The target was a cyclophilin-like domain-containing protein from Sphingomonadaceae.

Target sequence: MMTVEIVSGSRSWTVQMNDGPAARDFLAQLPLTLILKDYGGNEKIADLPHPLTRESAPEAVTPQAGDVAFYAPWGNLAIFYRDGHHSPGLIRLGQLRGDAAKFAGTEPLSVTIRRAERSE

Starting nanobody, numbered sequentially along its chain: EVQLVESGGGLVQAGGSLRLSCAASGFDVSKSFNTWYRQAPGKEREWVAAILINGLTDYADSVKGRFTISRDNSKNTVYLQMNSLKPEDTAVYYCNVMLPREYYDVDEYWGQGTQVTVSS

Predicted starting complex, target first:
Amino acid sequence: MMTVEIVSGSRSWTVQMNDGPAARDFLAQLPLTLILKDYGGNEKIADLPHPLTRESAPEAVTPQAGDVAFYAPWGNLAIFYRDGHHSPGLIRLGQLRGDAAKFAGTEPLSVTIRRAERSE
Amino acid sequence: EVQLVESGGGLVQAGGSLRLSCAASGFDVSKSFNTWYRQAPGKEREWVAAILINGLTDYADSVKGRFTISRDNSKNTVYLQMNSLKPEDTAVYYCNVMLPREYYDVDEYWGQGTQVTVSS
């Protein structure tokens, strides 16, 4: 199971990544430091330095709270803390574990995103 | 009114080059998400290349290093430069545009297609 951590100060979130080509492209760009900005009261967004492949991507996705996605037209990561609308060009990458409402709020979040370490 | 007119297809020997054009009217290509797809007879349509609204580009693995997508804003045209062509590249090539009315609210348009035939 591939997982990613999102860290902001003492706060952290775990993302369960799916196995799709776009998710693999995303993992290949990590670690990343981003400023997540609120958009529309239902998600946080930040531009990615490199786009993710549309190989095998669905035409559109209707995002749900907890979804971590890539929006191809603008090249941004999107983390949904509330349900969004049917969106052509949106590609789901994974799901937040736990309560997505932790991302709610109007203030930008400075985060580091990295692959989760495998401890033995 | 939005229109997309593809041109530049034709018959070419393996190893050759072609440049496809997608001339747009009714919108500004610099503000749109532009994609090339292709479809060989009896096969499903396949994503080939994209240029994002922010100008970043991406390519399917099968064409990386051989194909280049670009925009010429002065001519309102998207190009697909295809080098080192192989018989496997034989297909009808379609220009696709997603034009945002709002960030996640896009209109999608397709060209009529242009035939590319690569002989061995």
């Amino acid at each position: 199971m591939m997982t990613v951590e999102i860290v902001s100060g003492s706060r952290s979130w775990t993302v369960q990544m799916n196995d799709g080509p776009a998710a693999r492209d995303f993992l290949a760009q990590l670690p990343l430091t981003l400023i997540l900005k609120d958009y529309g009261g239902n998600e946080k967004i930040a531009d990615l330095p490199h786009p993710l492949t549309r190989e095998s991507a669905p035409e559109a996705v209707t995002p749900q709270a907890g979804d971590v996605a890539f929006y191809a037209p603008w090249g941004n990561l999107a983390i949904f803390y509330r349900d969004g609308h049917h969106s052509p060009g949106l590609i789901r990458l994974g799901q937040l574990r736990g309560d997505a409402a932790k991302f709610a709020g109007t203030e930008p979040l400075s985060v580091t995103i990295r692959r989760a370490e495998r401890s033995e | 009114e939005v229109q997309l007119v593809e041109s530049g297809g034709g018959l070419v020997q393996a190893g050759g080059s072609l440049r496809l054009s997608c001339a747009a009217s009714g919108f500004d290509v610099s503000k749109s998400f532009n994609t090339w797809y292709r479809q060989a007879p009896g096969k499903e349509r396949e994503w080939v290349a994209a240029i994002l609204i922010n100008g970043l580009t991406d390519y399917a693995d099968s064409v990386k290093g051989r194909f280049t997508i670009s925009r010429d804003n002065s001519k309102n045209t998207v190009y697909l430069q295809m080098n080192s062509l192989k018989p496997e590249d034989t297909a009808v090539y379609y220009c696709n545009v997603m034009l945002p009315r709002e960030y996640y609210d896009v209109d999608e348009y397709w060209g009529q297609g242009t035939q590319v035939t690569v002989s061995s």

All structures and effects on binding were computed rather than measured.

Round 1 made Tyr103Trp and Tyr104Met in the binder's CDR3, and the starting design was predicted to bind far better than this variant. Tyr103 had rested against target Tyr39, Ile45 and Trp74 and hydrogen-bonded to Asn76, while binder Tyr104 had hydrogen-bonded to target Glu43. Losing both hydroxyls may have mattered, but the variant could not be placed reliably.

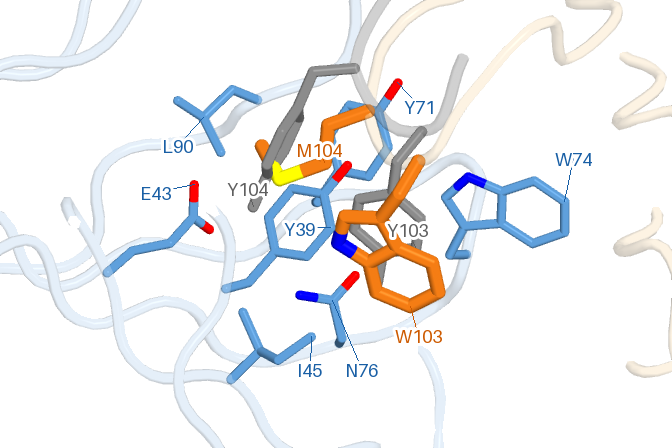
Tyr103Trp and Tyr104Met near target Tyr39, Glu43 and Asn76, with old side chains gray, new ones orange and target residues blue. The close-ups each come from a single predicted structure, whose polar contacts are dashed; the text follows the consensus of the predictions, so the two can differ.

Round 2 modelled Leu52Tyr in CDR2 with Tyr103Arg, which appeared to impair binding severely. Leu52 had leaned on target Pro51, where a bulky ring might fit poorly, though no dependable complex emerged to show this.

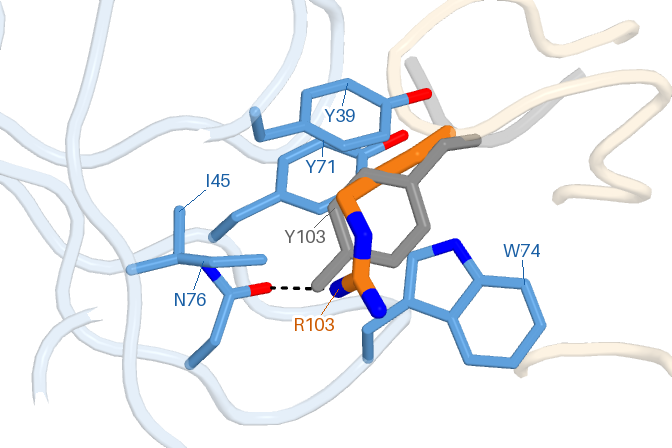
Tyr103Arg near target Tyr39, Tyr71 and Trp74.

With Phe33Tyr in CDR1 and Tyr103Arg in place for round 3, predicted binding was stronger than at the start. Tyr33 preserved the ring's contacts with target Arg54, Ala72 and Pro73, while Arg103 lay against target Tyr39 and Tyr71, making backbone hydrogen bonds to both. Arginine was therefore acceptable here, casting suspicion on Leu52Tyr in round 2. Both substitutions were carried forward.

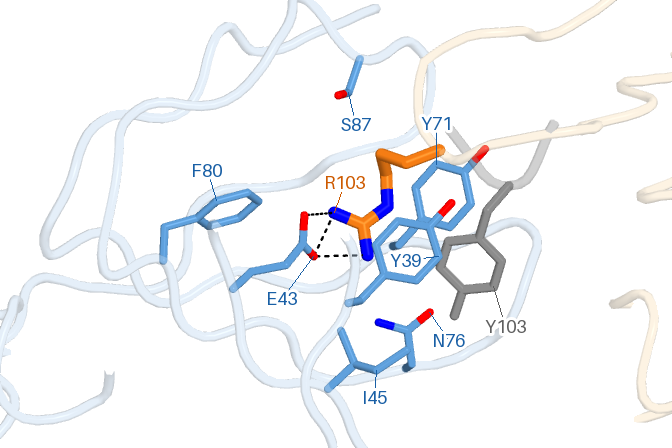
Tyr103Arg near target Tyr39, Glu43 and Tyr71.

When round 4 introduced Asp58Ser in CDR2 and Tyr104Arg, predicted binding improved. Ser58 gave up a hydrogen bond to target Thr53 but removed a negative charge near target Asp25. Tyr104 had by now shifted against target His85, whereas Arg104 formed a salt bridge with target Glu43. Better charge matching at either site could explain the gain, and this became the best design so far.

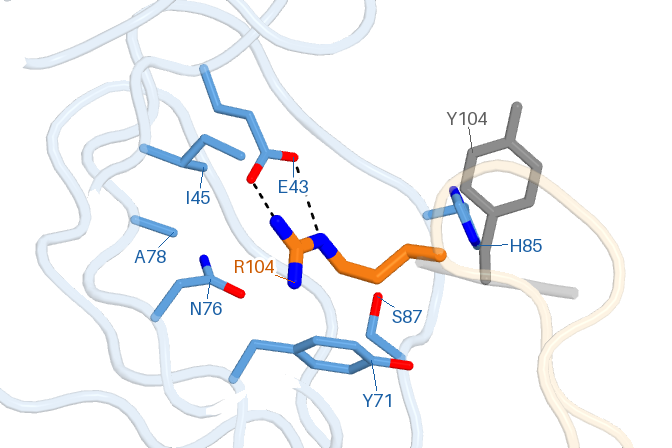
Tyr104Arg near target Glu43, Tyr71 and His85.

Round 5 combined Ile53Met and Thr57Val in CDR2 with Pro100Met and Arg104Val in CDR3. The best design so far was the better predicted binder of the two. Met53 kept the backbone hydrogen bond to target Pro73 but lost isoleucine's packing there and against Trp74. Binder Arg103 took over the salt bridge from position 104, so poorer packing may have mattered more than lost charge.

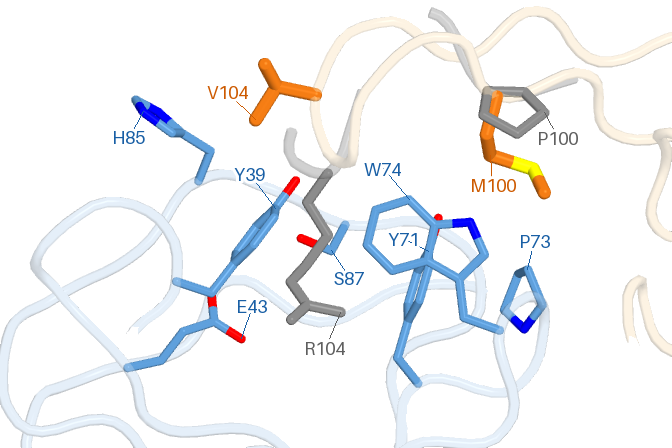
Arg104Val and Pro100Met near target Glu43, Pro73 and His85.

Round 6 modelled Pro100Arg and Asp105Asn in CDR3, and they appeared to impair binding. Arg100 still touched target Trp74, but Asn105 lost the aspartate's hydrogen bond to target His85. Binder Ile53 and Met98 also lost some packing, suggesting a looser fit.

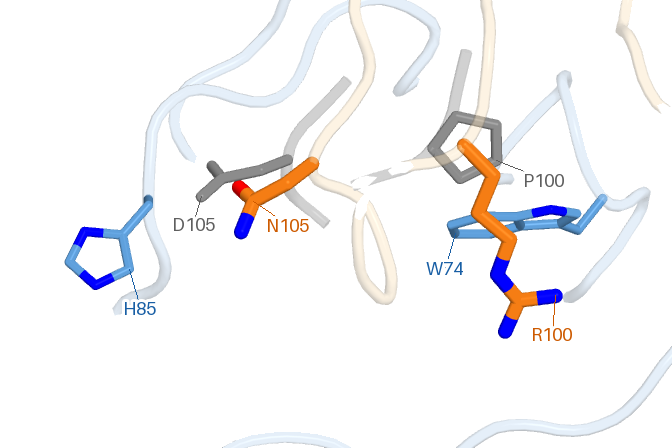
Pro100Arg and Asp105Asn near target Trp74 and His85.

With round 7's Ile53Val, Ser58Arg and Tyr59Phe in CDR2 and Val106Ile in CDR3, predicted binding was weaker than for the best design so far. Arg58 gained a salt bridge to target Asp25, Val53 and Ile106 kept their predecessors' contacts, and Phe59 lost only a glancing touch on target Thr53. The contacts did not explain the decline.

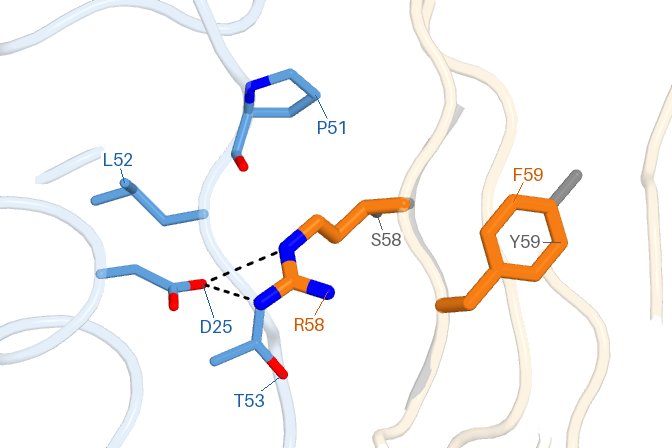
Ser58Arg and Tyr59Phe near target Asp25, Pro51 and Thr53.

When round 8 introduced Ile53His and Leu56Trp in CDR2 with Arg104Gly and Glu108Ser in CDR3, predicted binding weakened sharply. His53 lost the backbone hydrogen bond to target Pro73, and Gly104 had no side chain to pair with target Glu43. These losses probably outweighed Trp56's broader contact around target Pro51 and the removal of Glu108's charge near target Glu59.

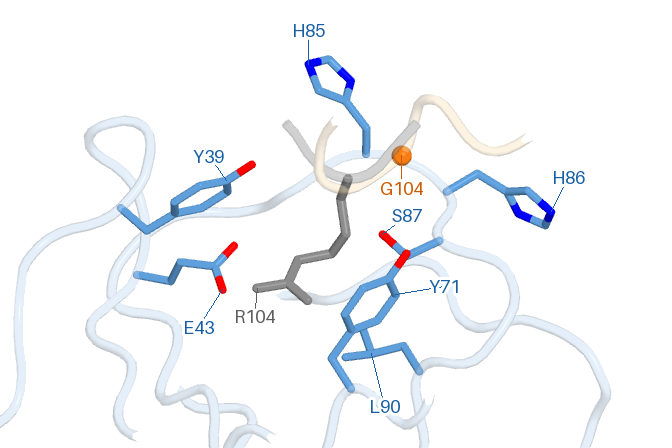
Arg104Gly near target Glu43, His86 and Ser87.

Round 9 paired Tyr33Arg with Leu56Pro, and the best design so far was predicted to be much the better binder. The variant found no convincing position on the target. Arginine replaced a ring that had packed against and hydrogen-bonded to target Arg54, plausibly causing repulsion, while proline may have distorted CDR2 beside target Pro51.

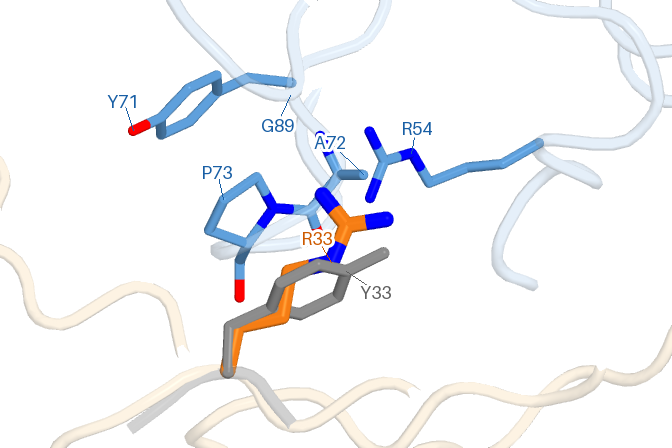
Tyr33Arg, laid onto the earlier design's pose, near target Arg54, Ala72 and Pro73.

Round 10 modelled Tyr33Ile, Leu52Arg, Arg104Lys and Glu108Tyr, which appeared to impair binding greatly. The complex was too uncertain to reveal new contacts. Removing the ring beside target Arg54 and putting a charge by target Pro51 were both possible causes.

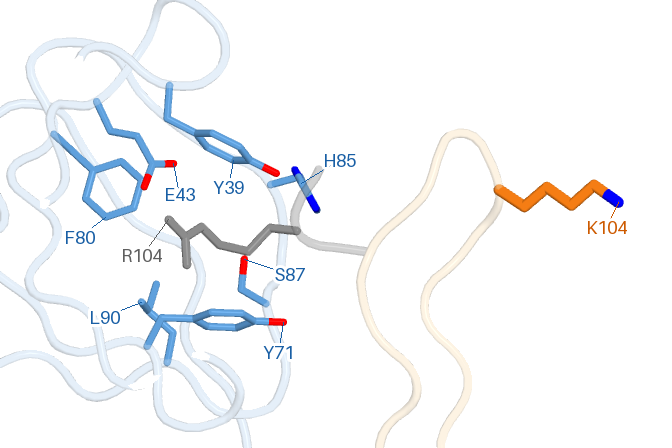
Arg104Lys, laid onto the earlier design's pose, near target Glu43, Tyr71 and Ser87.

With Ile53Tyr and Asp105Ser in place for round 11, predicted binding was about the same as for the best design so far, which was retained. Hydrogen bonds to target Pro73 and His85 disappeared, but Tyr53 still rested on target Trp74, and binder Arg104 gained contact with target Tyr39. Neither bond therefore seemed indispensable.

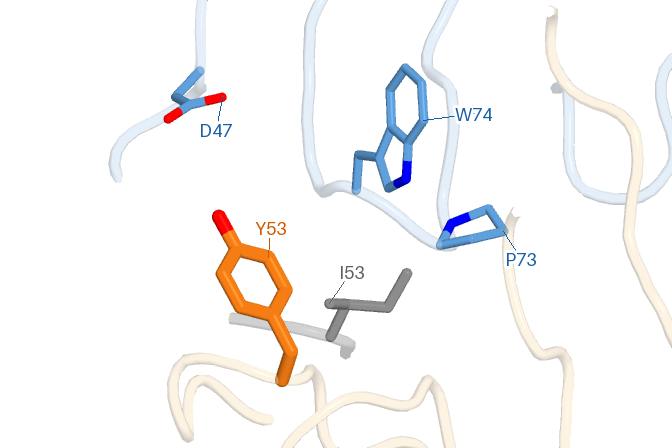
Ile53Tyr near target Pro73 and Trp74.

When round 12 introduced Asn54Tyr, Leu56Ile and Thr57Val in CDR2 with Met98Ser in CDR3, predicted binding fell steeply, leaving no trustworthy pose. Met98 had covered target Pro88 and Gly89, which a small polar serine was unlikely to do, although the CDR2 substitutions could also have been responsible.

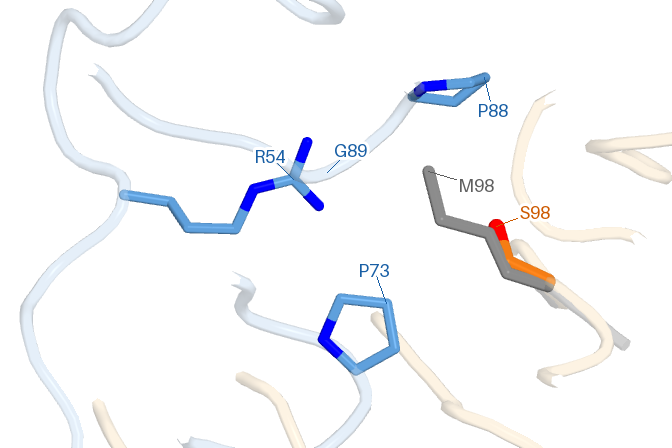
Met98Ser, laid onto the earlier design's pose, near target Pro88 and Gly89.

Round 13 tried Leu52Ser and Tyr59Trp, and the best design so far remained the better predicted binder. Ser52 lost leucine's nonpolar contact with target Pro51, while Trp59, like the tyrosine, only grazed target Thr53. The lost packing may have contributed, but neither substitution was tested alone.

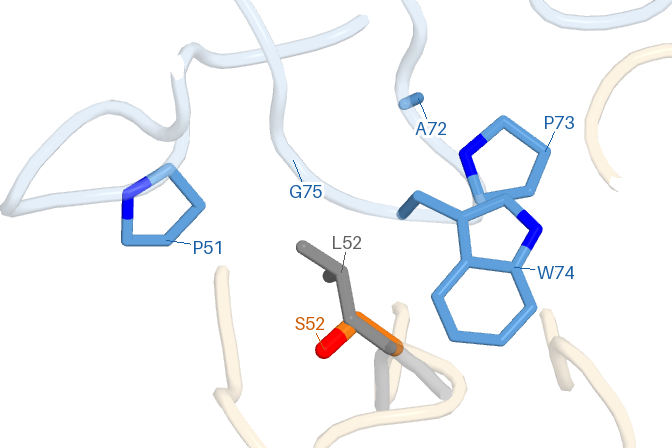
Leu52Ser near target Pro51, Ala72 and Pro73.

Round 14 modelled Leu52Trp and Asn54Tyr, which appeared to damage binding badly. Trp52 reached target Phe70 and Ala72, but Tyr54 made no lasting contact. Binder Ile53 lost its hold on target Pro73, and binder Ser58 left target Pro51, suggesting that the added bulk displaced CDR2.

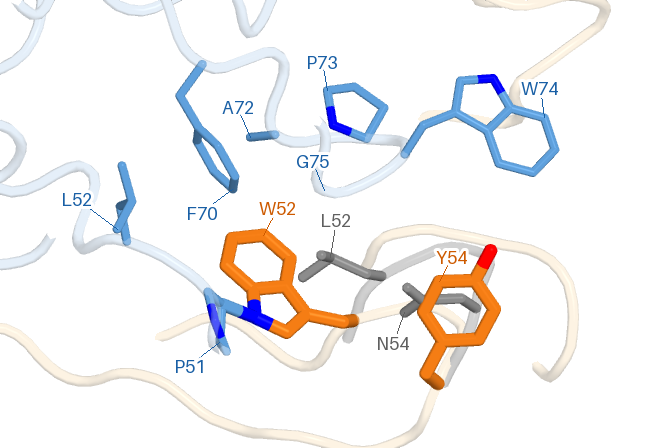
Leu52Trp and Asn54Tyr near target Pro51, Phe70 and Pro73.

With Tyr33Asp, Leu52Ser, Arg103Lys and Arg104Tyr in place for round 15, predicted binding was far weaker than for the best design so far, and the binder's placement was unresolved. Aspartate might have complemented target Arg54 in charge, but it lacked the ring that had covered target Ala72 and Pro73. Arg104's bridge to target Glu43 was also sacrificed.

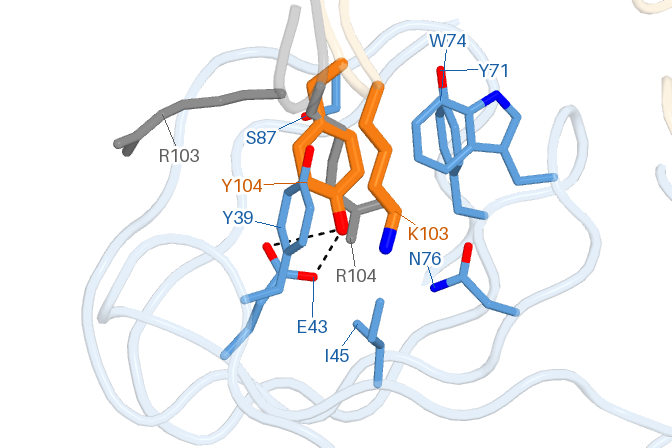
Arg103Lys and Arg104Tyr near target Tyr39, Glu43 and Tyr71.

When round 16 introduced Leu52Asn, Met98Tyr, Pro100Val and Arg104Tyr, predicted binding improved. Tyr98 kept contact with target Pro88, reached Pro73 and hydrogen-bonded to Arg54, while binder Val100 covered target Pro73 as well as Trp74. Target Glu43 now had two binder partners, a hydrogen bond from Tyr104 and a salt bridge from Arg103. Asn52 only brushed the target, so leucine's packing was apparently expendable in this setting. All four substitutions were carried forward, with the credit shared.

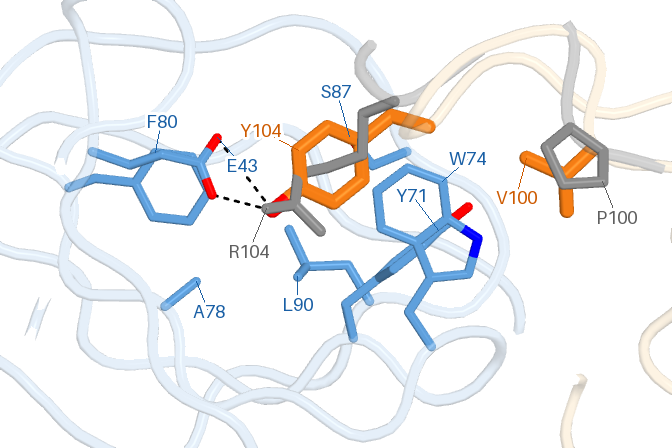
Arg104Tyr and Pro100Val near target Glu43, Tyr71 and Trp74.

Round 17 made Tyr33Ala and Tyr59Lys, and the best design so far was predicted to bind far better than the variant. Ala33 still touched target Pro73 but lost Arg54 and Ala72, while binder Lys59 found no steady partner. A new hydrogen bond from binder Thr35 to target Arg54 apparently could not make up for the missing ring.

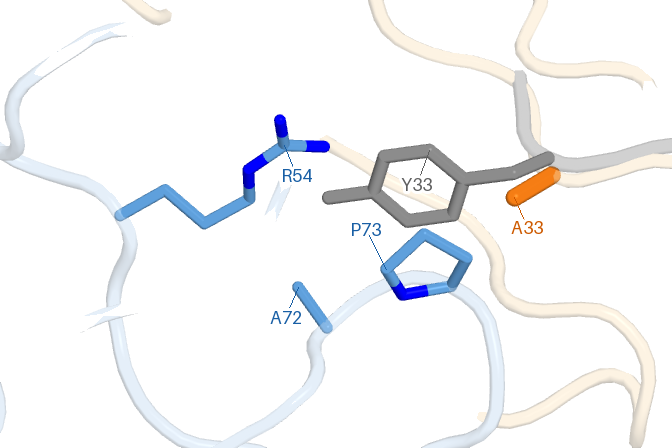
Tyr33Ala near target Arg54, Ala72 and Pro73.

The overall best was the round 16 design, predicted to bind far better than the start. It carried Phe33Tyr, Leu52Asn, Asp58Ser, Met98Tyr, Pro100Val and Tyr103Arg, with position 104 back to its original tyrosine.

Final sequence: EVQLVESGGGLVQAGGSLRLSCAASGFDVSKSYNTWYRQAPGKEREWVAAININGLTSYADSVKGRFTISRDNSKNTVYLQMNSLKPEDTAVYYCNVYLVRERYDVDEYWGQGTQVTVSS

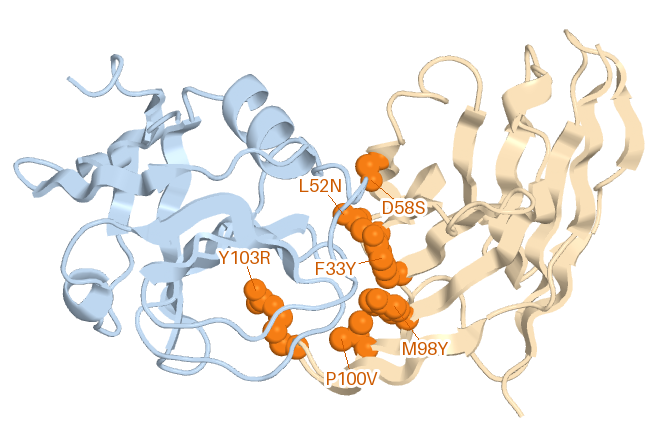
The final complex, with the target pale blue, the binder pale orange and side chains that differ from the start as orange spheres.

The predictions favored a binder that covered the target's prolines and Trp74 with rings and nonpolar side chains while giving its Arg54 and Glu43 polar partners. Binder tyrosines at 33 and 98 served both purposes around target Arg54 and Pro73. Binder Ile53 and Val100 met target Trp74, Leu56 and a small neutral Ser58 met target Pro51, and framework Trp47 lay along target Thr53 to Glu55. For target Glu43, the favored partners were arginine at 103 and tyrosine at 104.

Because substitutions always came in groups, the cautions were inferences. The predictions argued most consistently against removing the aromatic ring at binder position 33, putting large side chains at 52 or tyrosine at 54, and leaving neither 103 nor 104 able to pair well with target Glu43.